# Mutating a nanobody against 1,4-dihydroxy-6-naphthoate synthase

The target is 1,4-dihydroxy-6-naphthoate synthase from Paenibacillus.

Target sequence: MLLDEIDLFCKMFIDTDAGYEEVAQYVSESIDGKRGRWVISSPCCAIYLRGNDEFDESKRLEHPCGFLFSRYYLDIEPNEGIDSYFYIACISKLLVDLRDSGCRAVAACDFEQMLT

Starting nanobody, numbered sequentially rather than by an antibody scheme: QVQLAESGGGLVQPGGSLRLSCSASGGTLINAIMGWYRQAPGKQRELVASIRMGLNYDTNYADSVKGRFTISRDNVEKRVYLEMNNLKPEDTAVYYCNARLGDDDYWGQGTQVTVSS

Modelled complex:
């Protein structure tokens, strides 16, 4: 696999009724991160939690594209110099933790098939 | 290692109210099931109420306390609360905070709740 050629940016949609602060704290704990004002910084990545301007109460549960209307999304980018497999493992853990928390979570990125 | 500390127990008259608090420290509890068990003298420890420490509210209550007790949580401060209303003498017990994470169980030391005239 040629990970050097894959864009490692990941947008992860999170559908939950939990508030912004609760989601930010949960994400930070999942990836062993530290919260700044605008970014969650971890050993593997930087994460930006955003309210989704496209949020739609009625559309968010529709299949297959309802996730685009989720309440939040994360913009996730690797730290400079990070090992790509380690980074992808971090994103996989975050996705699993979010799903285990009861949220609908969907990763939109070029390496979706590597997320388990 | 996860450590749990309870507070808020005491003596109250029938019909009264108490609020128990449990704080967690010393480890990660992401997606843990936390809650309260109680044990009256001569009886087995029984579940009172539980809640998931995830993002969705996922609660469970013993039938004997439904409508009278409310469990809640603060994921940021890692605290779990039990609001106990309309207390009855049958609610008298030692109340234990519990956290379950996978196969691991963690227990607090317990706090006495006594409902007596």
């Amino acid at each position: 696999m040629l990970l050097d050629e894959i864009d490692l940016f990941c947008k992860m949609f999170i559908d939950t009724d939990a508030g912004y602060e609760e989601v930010a704290q949960y994400v930070s704990e999942s990836i062993d991160g530290k919260r700044g004002r605008w970014v969650i910084s971890s050993p593997c990545c930087a994460i930006y939690l955003r309210g989704n301007d496209e949020f739609d109460e009625s559309k968010r549960l529709e299949h297959p594209c309802g996730f685009l209307f989720s309440r939040y999304y994360l913009d996730i980018e690797p730290n400079e110099g990070i090992d790509s497999y380690f980074y992808i493992a971090c994103i996989s853990k975050l996705l699993v933790d979010l799903r285990d928390s009861g949220c609908r979570a969907v990763a939109a990125c070029d390496f979706e098939q590597m997320l388990t | 290692q996860v450590q749990l500390a309870e507070s808020g127990g005491g003596l109250v008259q029938p019909g009264g109210s108490l609020r128990l608090s449990c704080s967690a420290s010393g480890g990660t509890l992401i997606n843990a099931i936390m809650g309260w068990y109680r044990q009256a003298p001569g009886k087995q420890r029984e579940l009172v109420a539980s809640i998931r420490m995830g993002l969705n509210y996922d609660t469970n209550y013993a039938d004997s306390v439904k409508g009278r007790f409310t469990i809640s949580r603060d994921n940021v401060e890692k605290r779990v609360y039990l609001e106990m209303n309309n207390l009855k003498p049958e609610d008298t017990a030692v109340y234990y905070c519990n956290a379950r994470l996978g196969d691991d169980d963690y227990w607090g030391q317990g706090t006495q709740v006594t409902v007596s005239s």

Every structure here, and every verdict on whether binding rises, falls or holds, is computed rather than measured.

## G54S

Compare the G54S candidate with the current lead, our starting nanobody: which binds more tightly?

Prediction: The lead, by far. G54, in the binder's CDR2 loop, only grazes target E22, Y26 and S101, yet serine leaves no reliable binding pose. Perhaps the loop needs a backbone shape that glycine adopts most easily.

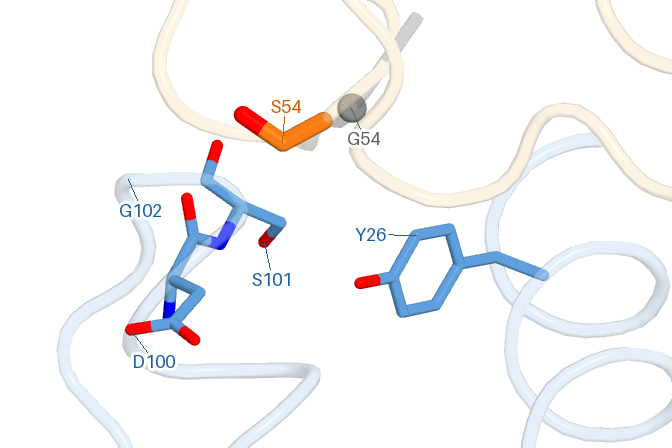
G54S overlaid on the lead's pose, with the old residue gray, the new one orange and target Y26, D100, S101 and G102 blue. Here and below, any dashes link polar atoms that lie close in one sampled model; the description keeps to bonds found in a majority of the models.

## N31K + L55I

Does N31K + L55I retain less affinity than the current lead?

Prediction: Yes, much less. N31, in CDR1, hydrogen-bonds to target Y26 and the D97 backbone. L55, in CDR2, nestles against target A18, E22, V23, Y26, S101 and C103. Lysine cannot copy asparagine's short amide, and isoleucine branches closer to the backbone than leucine. The candidate has no convincing pose, and either mutation could be responsible.

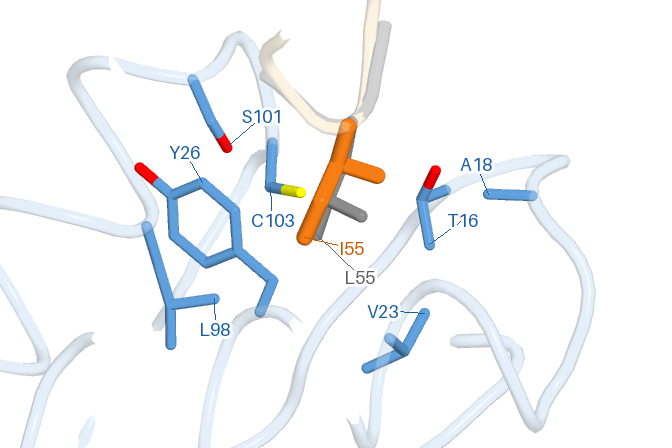
L55I near target A18, V23, Y26 and C103.

## L55F

What is the effect of L55F on binding?

Prediction: Negative, and strongly so. Phenylalanine keeps the position hydrophobic, but leucine's contacts around target V23 and Y26 give way to an uncertain placement. A flat ring may suit this patch less well than a compact, forked side chain.

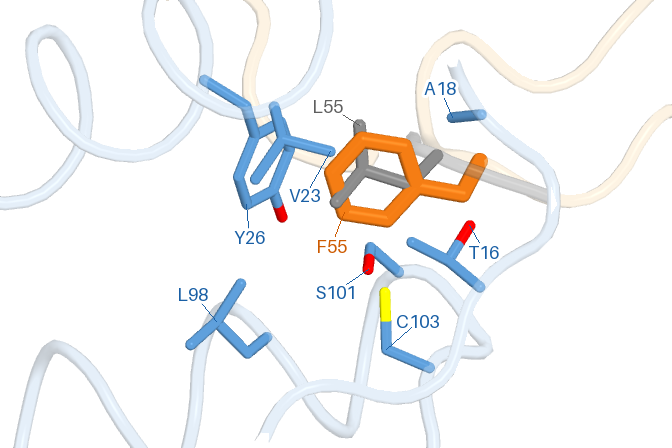
L55F near target V23, Y26, L98 and C103.

## R52N + L55G

Which binds more tightly, R52N + L55G or the current lead?

Prediction: The lead, by a wide margin. R52, in CDR2, only brushes target D100, whereas glycine at 55 removes a well-packed side chain entirely. No dependable pose emerges. Losing leucine is the likelier cause, though the pair cannot establish that.

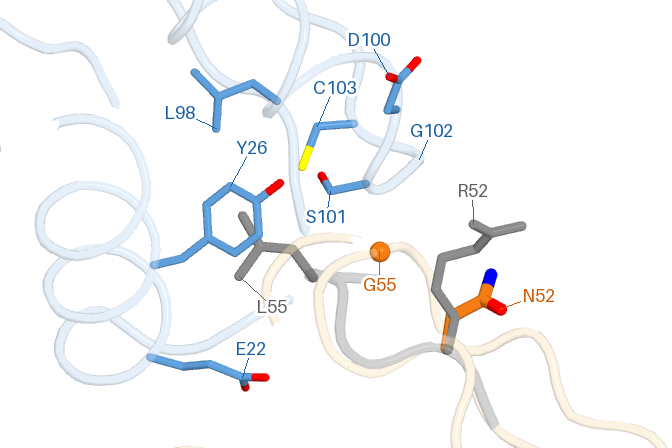
R52N + L55G overlaid on the lead's pose, near target Y26, D100 and S101.

## I30R + L55I

Is I30R + L55I a weaker binder than the current lead?

Prediction: Yes, far weaker. I30, in CDR1, rests on target Y26, E29, S30 and D97. Arginine might in principle pair with those acids, but the model cannot place this candidate with confidence. With L55 also changed, we cannot single out the arginine.

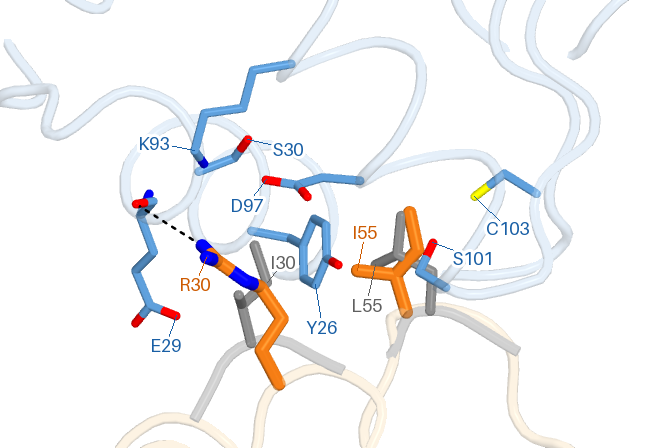
I30R + L55I near target Y26, E29, D97 and S101.

## L55I + N56M

How does L55I + N56M affect binding?

Prediction: Negatively, and severely. N56, in CDR2, makes a backbone-to-backbone hydrogen bond with target S101 and also bonds to the G102 backbone. Methionine brings a longer, nonpolar side chain just as neighboring L55 changes shape, and no trustworthy pose survives the combination.

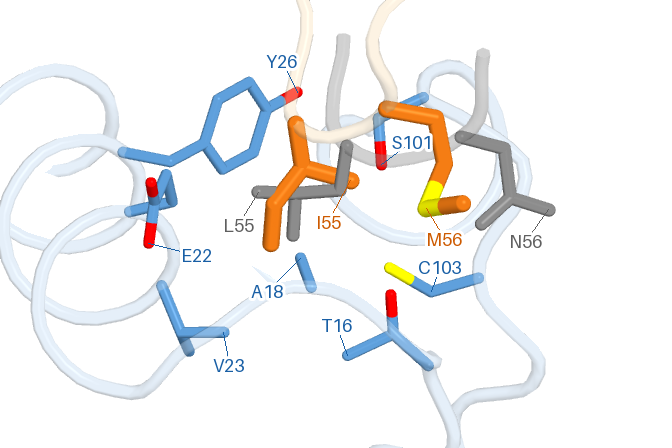
L55I + N56M near target V23, Y26, S101 and C103.

## G54E

Set G54E beside the current lead: which holds the target better?

Prediction: The lead, by a long way. Glycine's light contacts give way to no settled pose. Repulsion from target E22 is conceivable, but neutral serine fared badly too, so losing glycine is the simpler explanation.

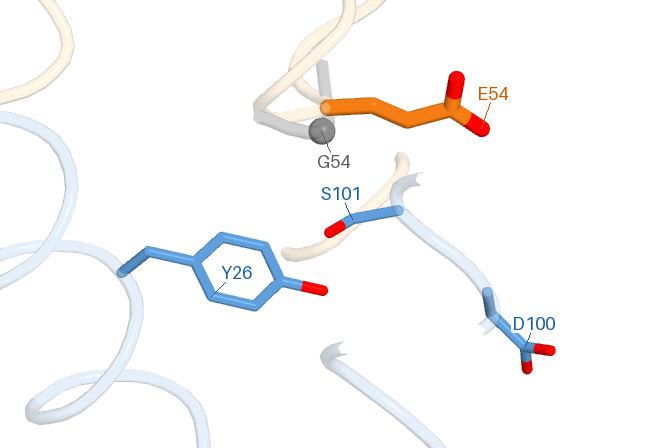
G54E near target Y26, D100 and S101.

## I30T

Does I30T give up affinity relative to the current lead?

Prediction: Yes, it retains less. Threonine still touches target Y26 and D97 but loses isoleucine's contacts with E29 and S30. The smaller, more polar side chain apparently covers too little of this helical surface.

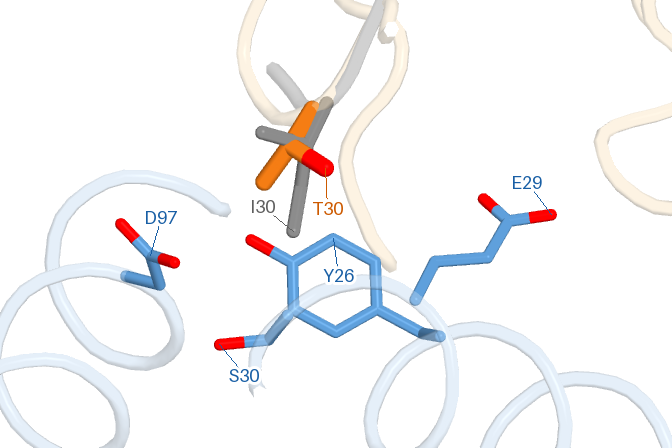
I30T near target Y26, E29, S30 and D97.

## L29K + L55V

What does L29K + L55V do to binding?

Prediction: The effect is strongly negative. Binder L29, in CDR1, scarcely reaches target E29, so lysine brings a complementary charge to the fringe. Valine, meanwhile, shortens the side chain that meets target V23 and Y26. No credible pose results, and the two effects cannot be separated.

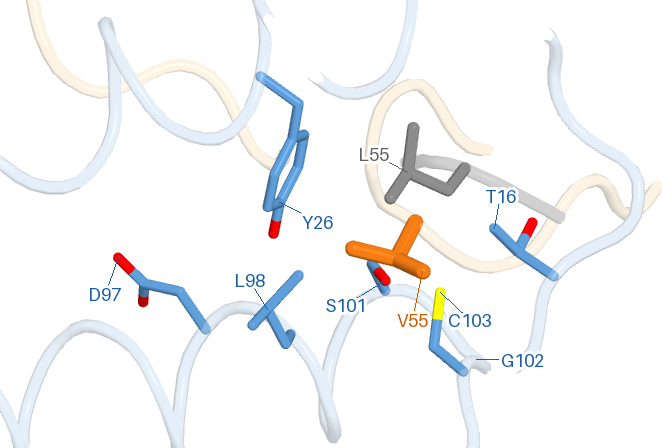
L55V overlaid on the lead's pose, near target Y26, L98, S101 and C103.

## L55I

With L55I alone, which binds more tightly, candidate or current lead?

Prediction: The lead does. The nanobody docks differently, with I55 against target Y26, E29, S30 and D97, the patch that binder I30 occupies in the lead. Leucine and isoleucine are isomers, so shape seems to matter here beyond hydrophobicity. This mutation probably contributed to the losses in the pairs that contain it.

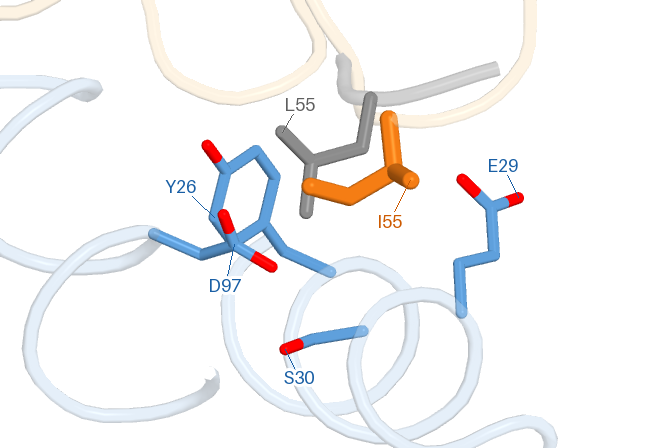
L55I with the earlier binder overlaid on the new pose, near target Y26, E29, S30 and D97.

## I30L + N56A

Does I30L + N56A retain less affinity than the current lead?

Prediction: No, it holds more. L30 keeps the contacts with target Y26, S30 and D97 but lets go of E29. A56 loses the hydrogen bond to target G102 yet still lies against it, and keeps the backbone bond to S101, which needs no polar side chain. These contacts do not explain the gain, and neither mutation can take sole credit. This candidate becomes the current lead.

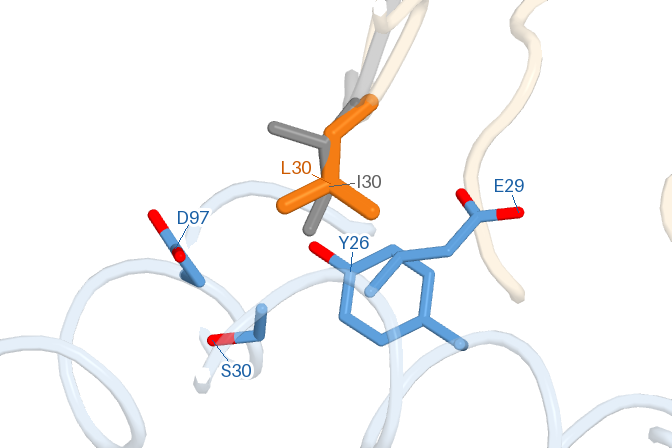
I30L near target Y26, E29, S30 and D97.

## R52L

What is the effect of adding R52L?

Prediction: Positive. Arginine skims target D100 and S101, and leucine does the same while also brushing G102. Arginine makes no salt bridge with D100, so a compact, neutral side chain may be easier to accommodate at this rim, though such faint contacts leave the reason uncertain. The current lead now carries I30L + R52L + N56A.

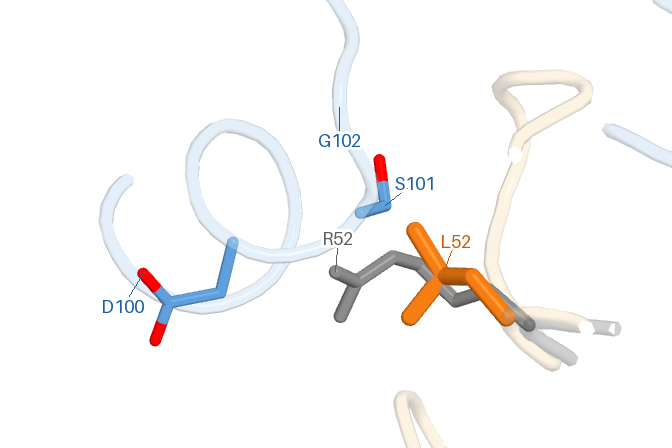
R52L near target D100, S101 and G102.

## L52A + L55F

Compare L52A + L55F with the current lead: which is the tighter binder?

Prediction: The lead, by far. F55 keeps leucine's contacts and its backbone bond to target S101, and adds A18 and C103. Binder Y57 also gains a hydrogen bond to target E22. However, A52 has no steady hold on the target, and binder A56 loses its contact with G102. The ring can be accommodated here, perhaps at the expense of the rest of the loop, but extra contacts do not guarantee a better design.

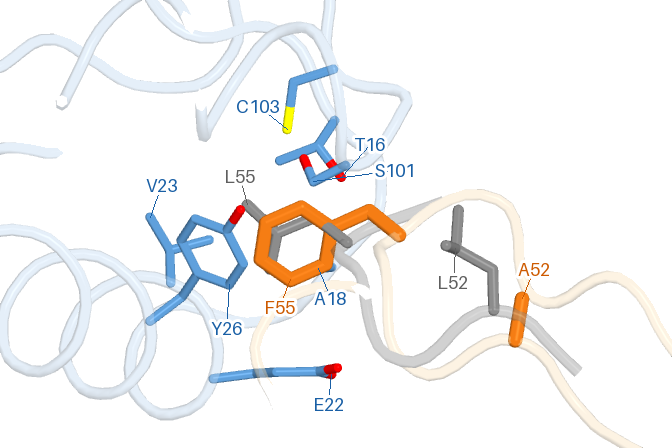
L52A + L55F near target A18, E22, V23, Y26 and C103.

## G54H

Does G54H bind more weakly than the current lead?

Prediction: Yes, much more weakly. Where glycine lightly touches target E22, Y26 and S101, histidine leaves no reliable pose. Small, acidic and aromatic replacements all fare alike, suggesting a need for glycine's flexibility or minimal bulk.

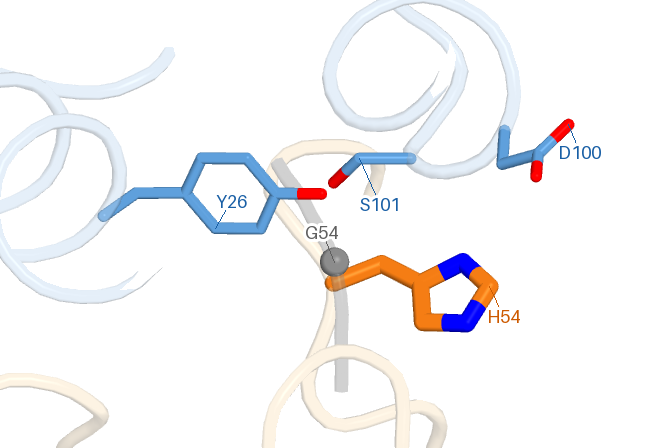
G54H near target Y26, D100 and S101.

## L30F + L55A

How would you sum up the effect of L30F + L55A on binding?

Prediction: Strongly negative. Phenylalanine enlarges the side chain resting on target Y26, S30 and D97, while alanine strips away most of the one against V23 and Y26. Both leucines flanking that tyrosine change at once, and the model finds no convincing arrangement.

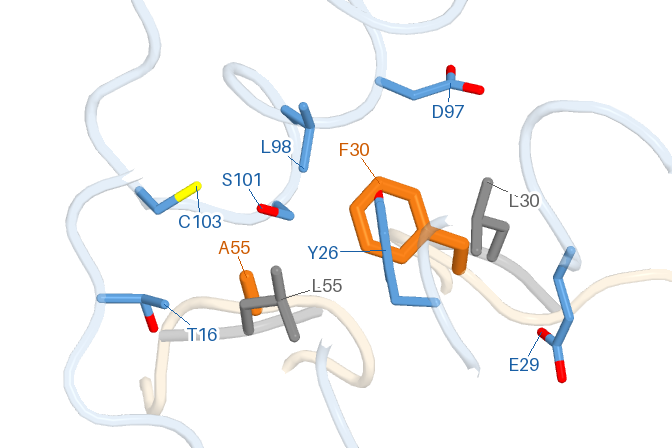
L30F + L55A overlaid on the lead's pose, near target Y26, E29, D97 and S101.

## L30F + G54D

Which binds more tightly, L30F + G54D or the current lead?

Prediction: The lead, by a large margin. A ring replaces the leucine on target Y26, and an acid replaces the glycine near target E22, leaving no dependable pose. The other results at position 54 suggest G54D could suffice, so phenylalanine's own effect remains unknown.

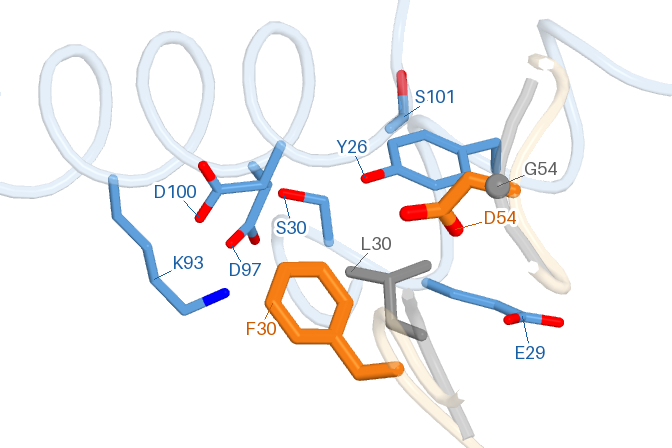
L30F + G54D overlaid on the lead's pose, near target Y26, E29, D97 and D100.

## What does this target want from a binder?

The best design carries I30L + R52L + N56A. It is predicted to bind far better than the starting nanobody, and its interface is modelled with confidence.

Final sequence: QVQLAESGGGLVQPGGSLRLSCSASGGTLLNAIMGWYRQAPGKQRELVASILMGLAYDTNYADSVKGRFTISRDNVEKRVYLEMNNLKPEDTAVYYCNARLGDDDYWGQGTQVTVSS

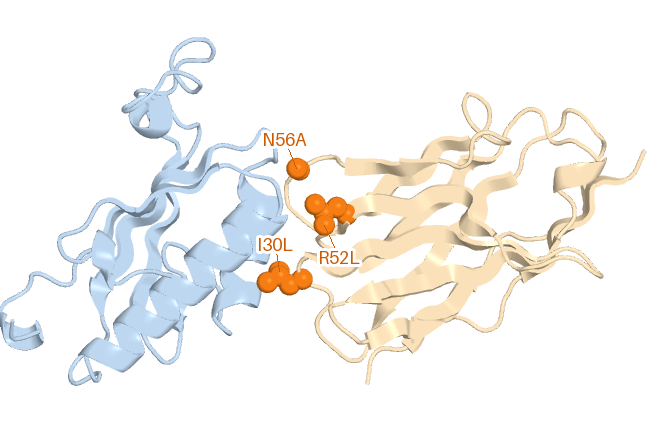
The final complex, with the target pale blue, the binder pale orange and side chains that differ from the start as orange spheres.

The predictions favor aliphatic side chains around target Y26. Leucine at binder position 55 covers target E22, V23, Y26 and S101, and every candidate that replaces it fares worse. Position 30 suits leucine or isoleucine, lying against target Y26, S30 and D97, more than it suits threonine.

In CDR2, they favor glycine at 54 and leucine over arginine at 52. Alanine serves at 56, though it is assessed only together with I30L. The backbones of binder 55 and 56 both hydrogen-bond to target S101.

Polar contacts complete the modelled interface. Binder N31 bonds to target Y26 and the D97 backbone. From the framework, R73 forms a salt bridge and N75 a hydrogen bond with target E22, while K78 pairs with target E29. None of these is mutated alone, so their individual worth is untested.

Above all, the predictions argue against adding a side chain at binder position 54 or reshaping the leucine at 55, even to its isomer.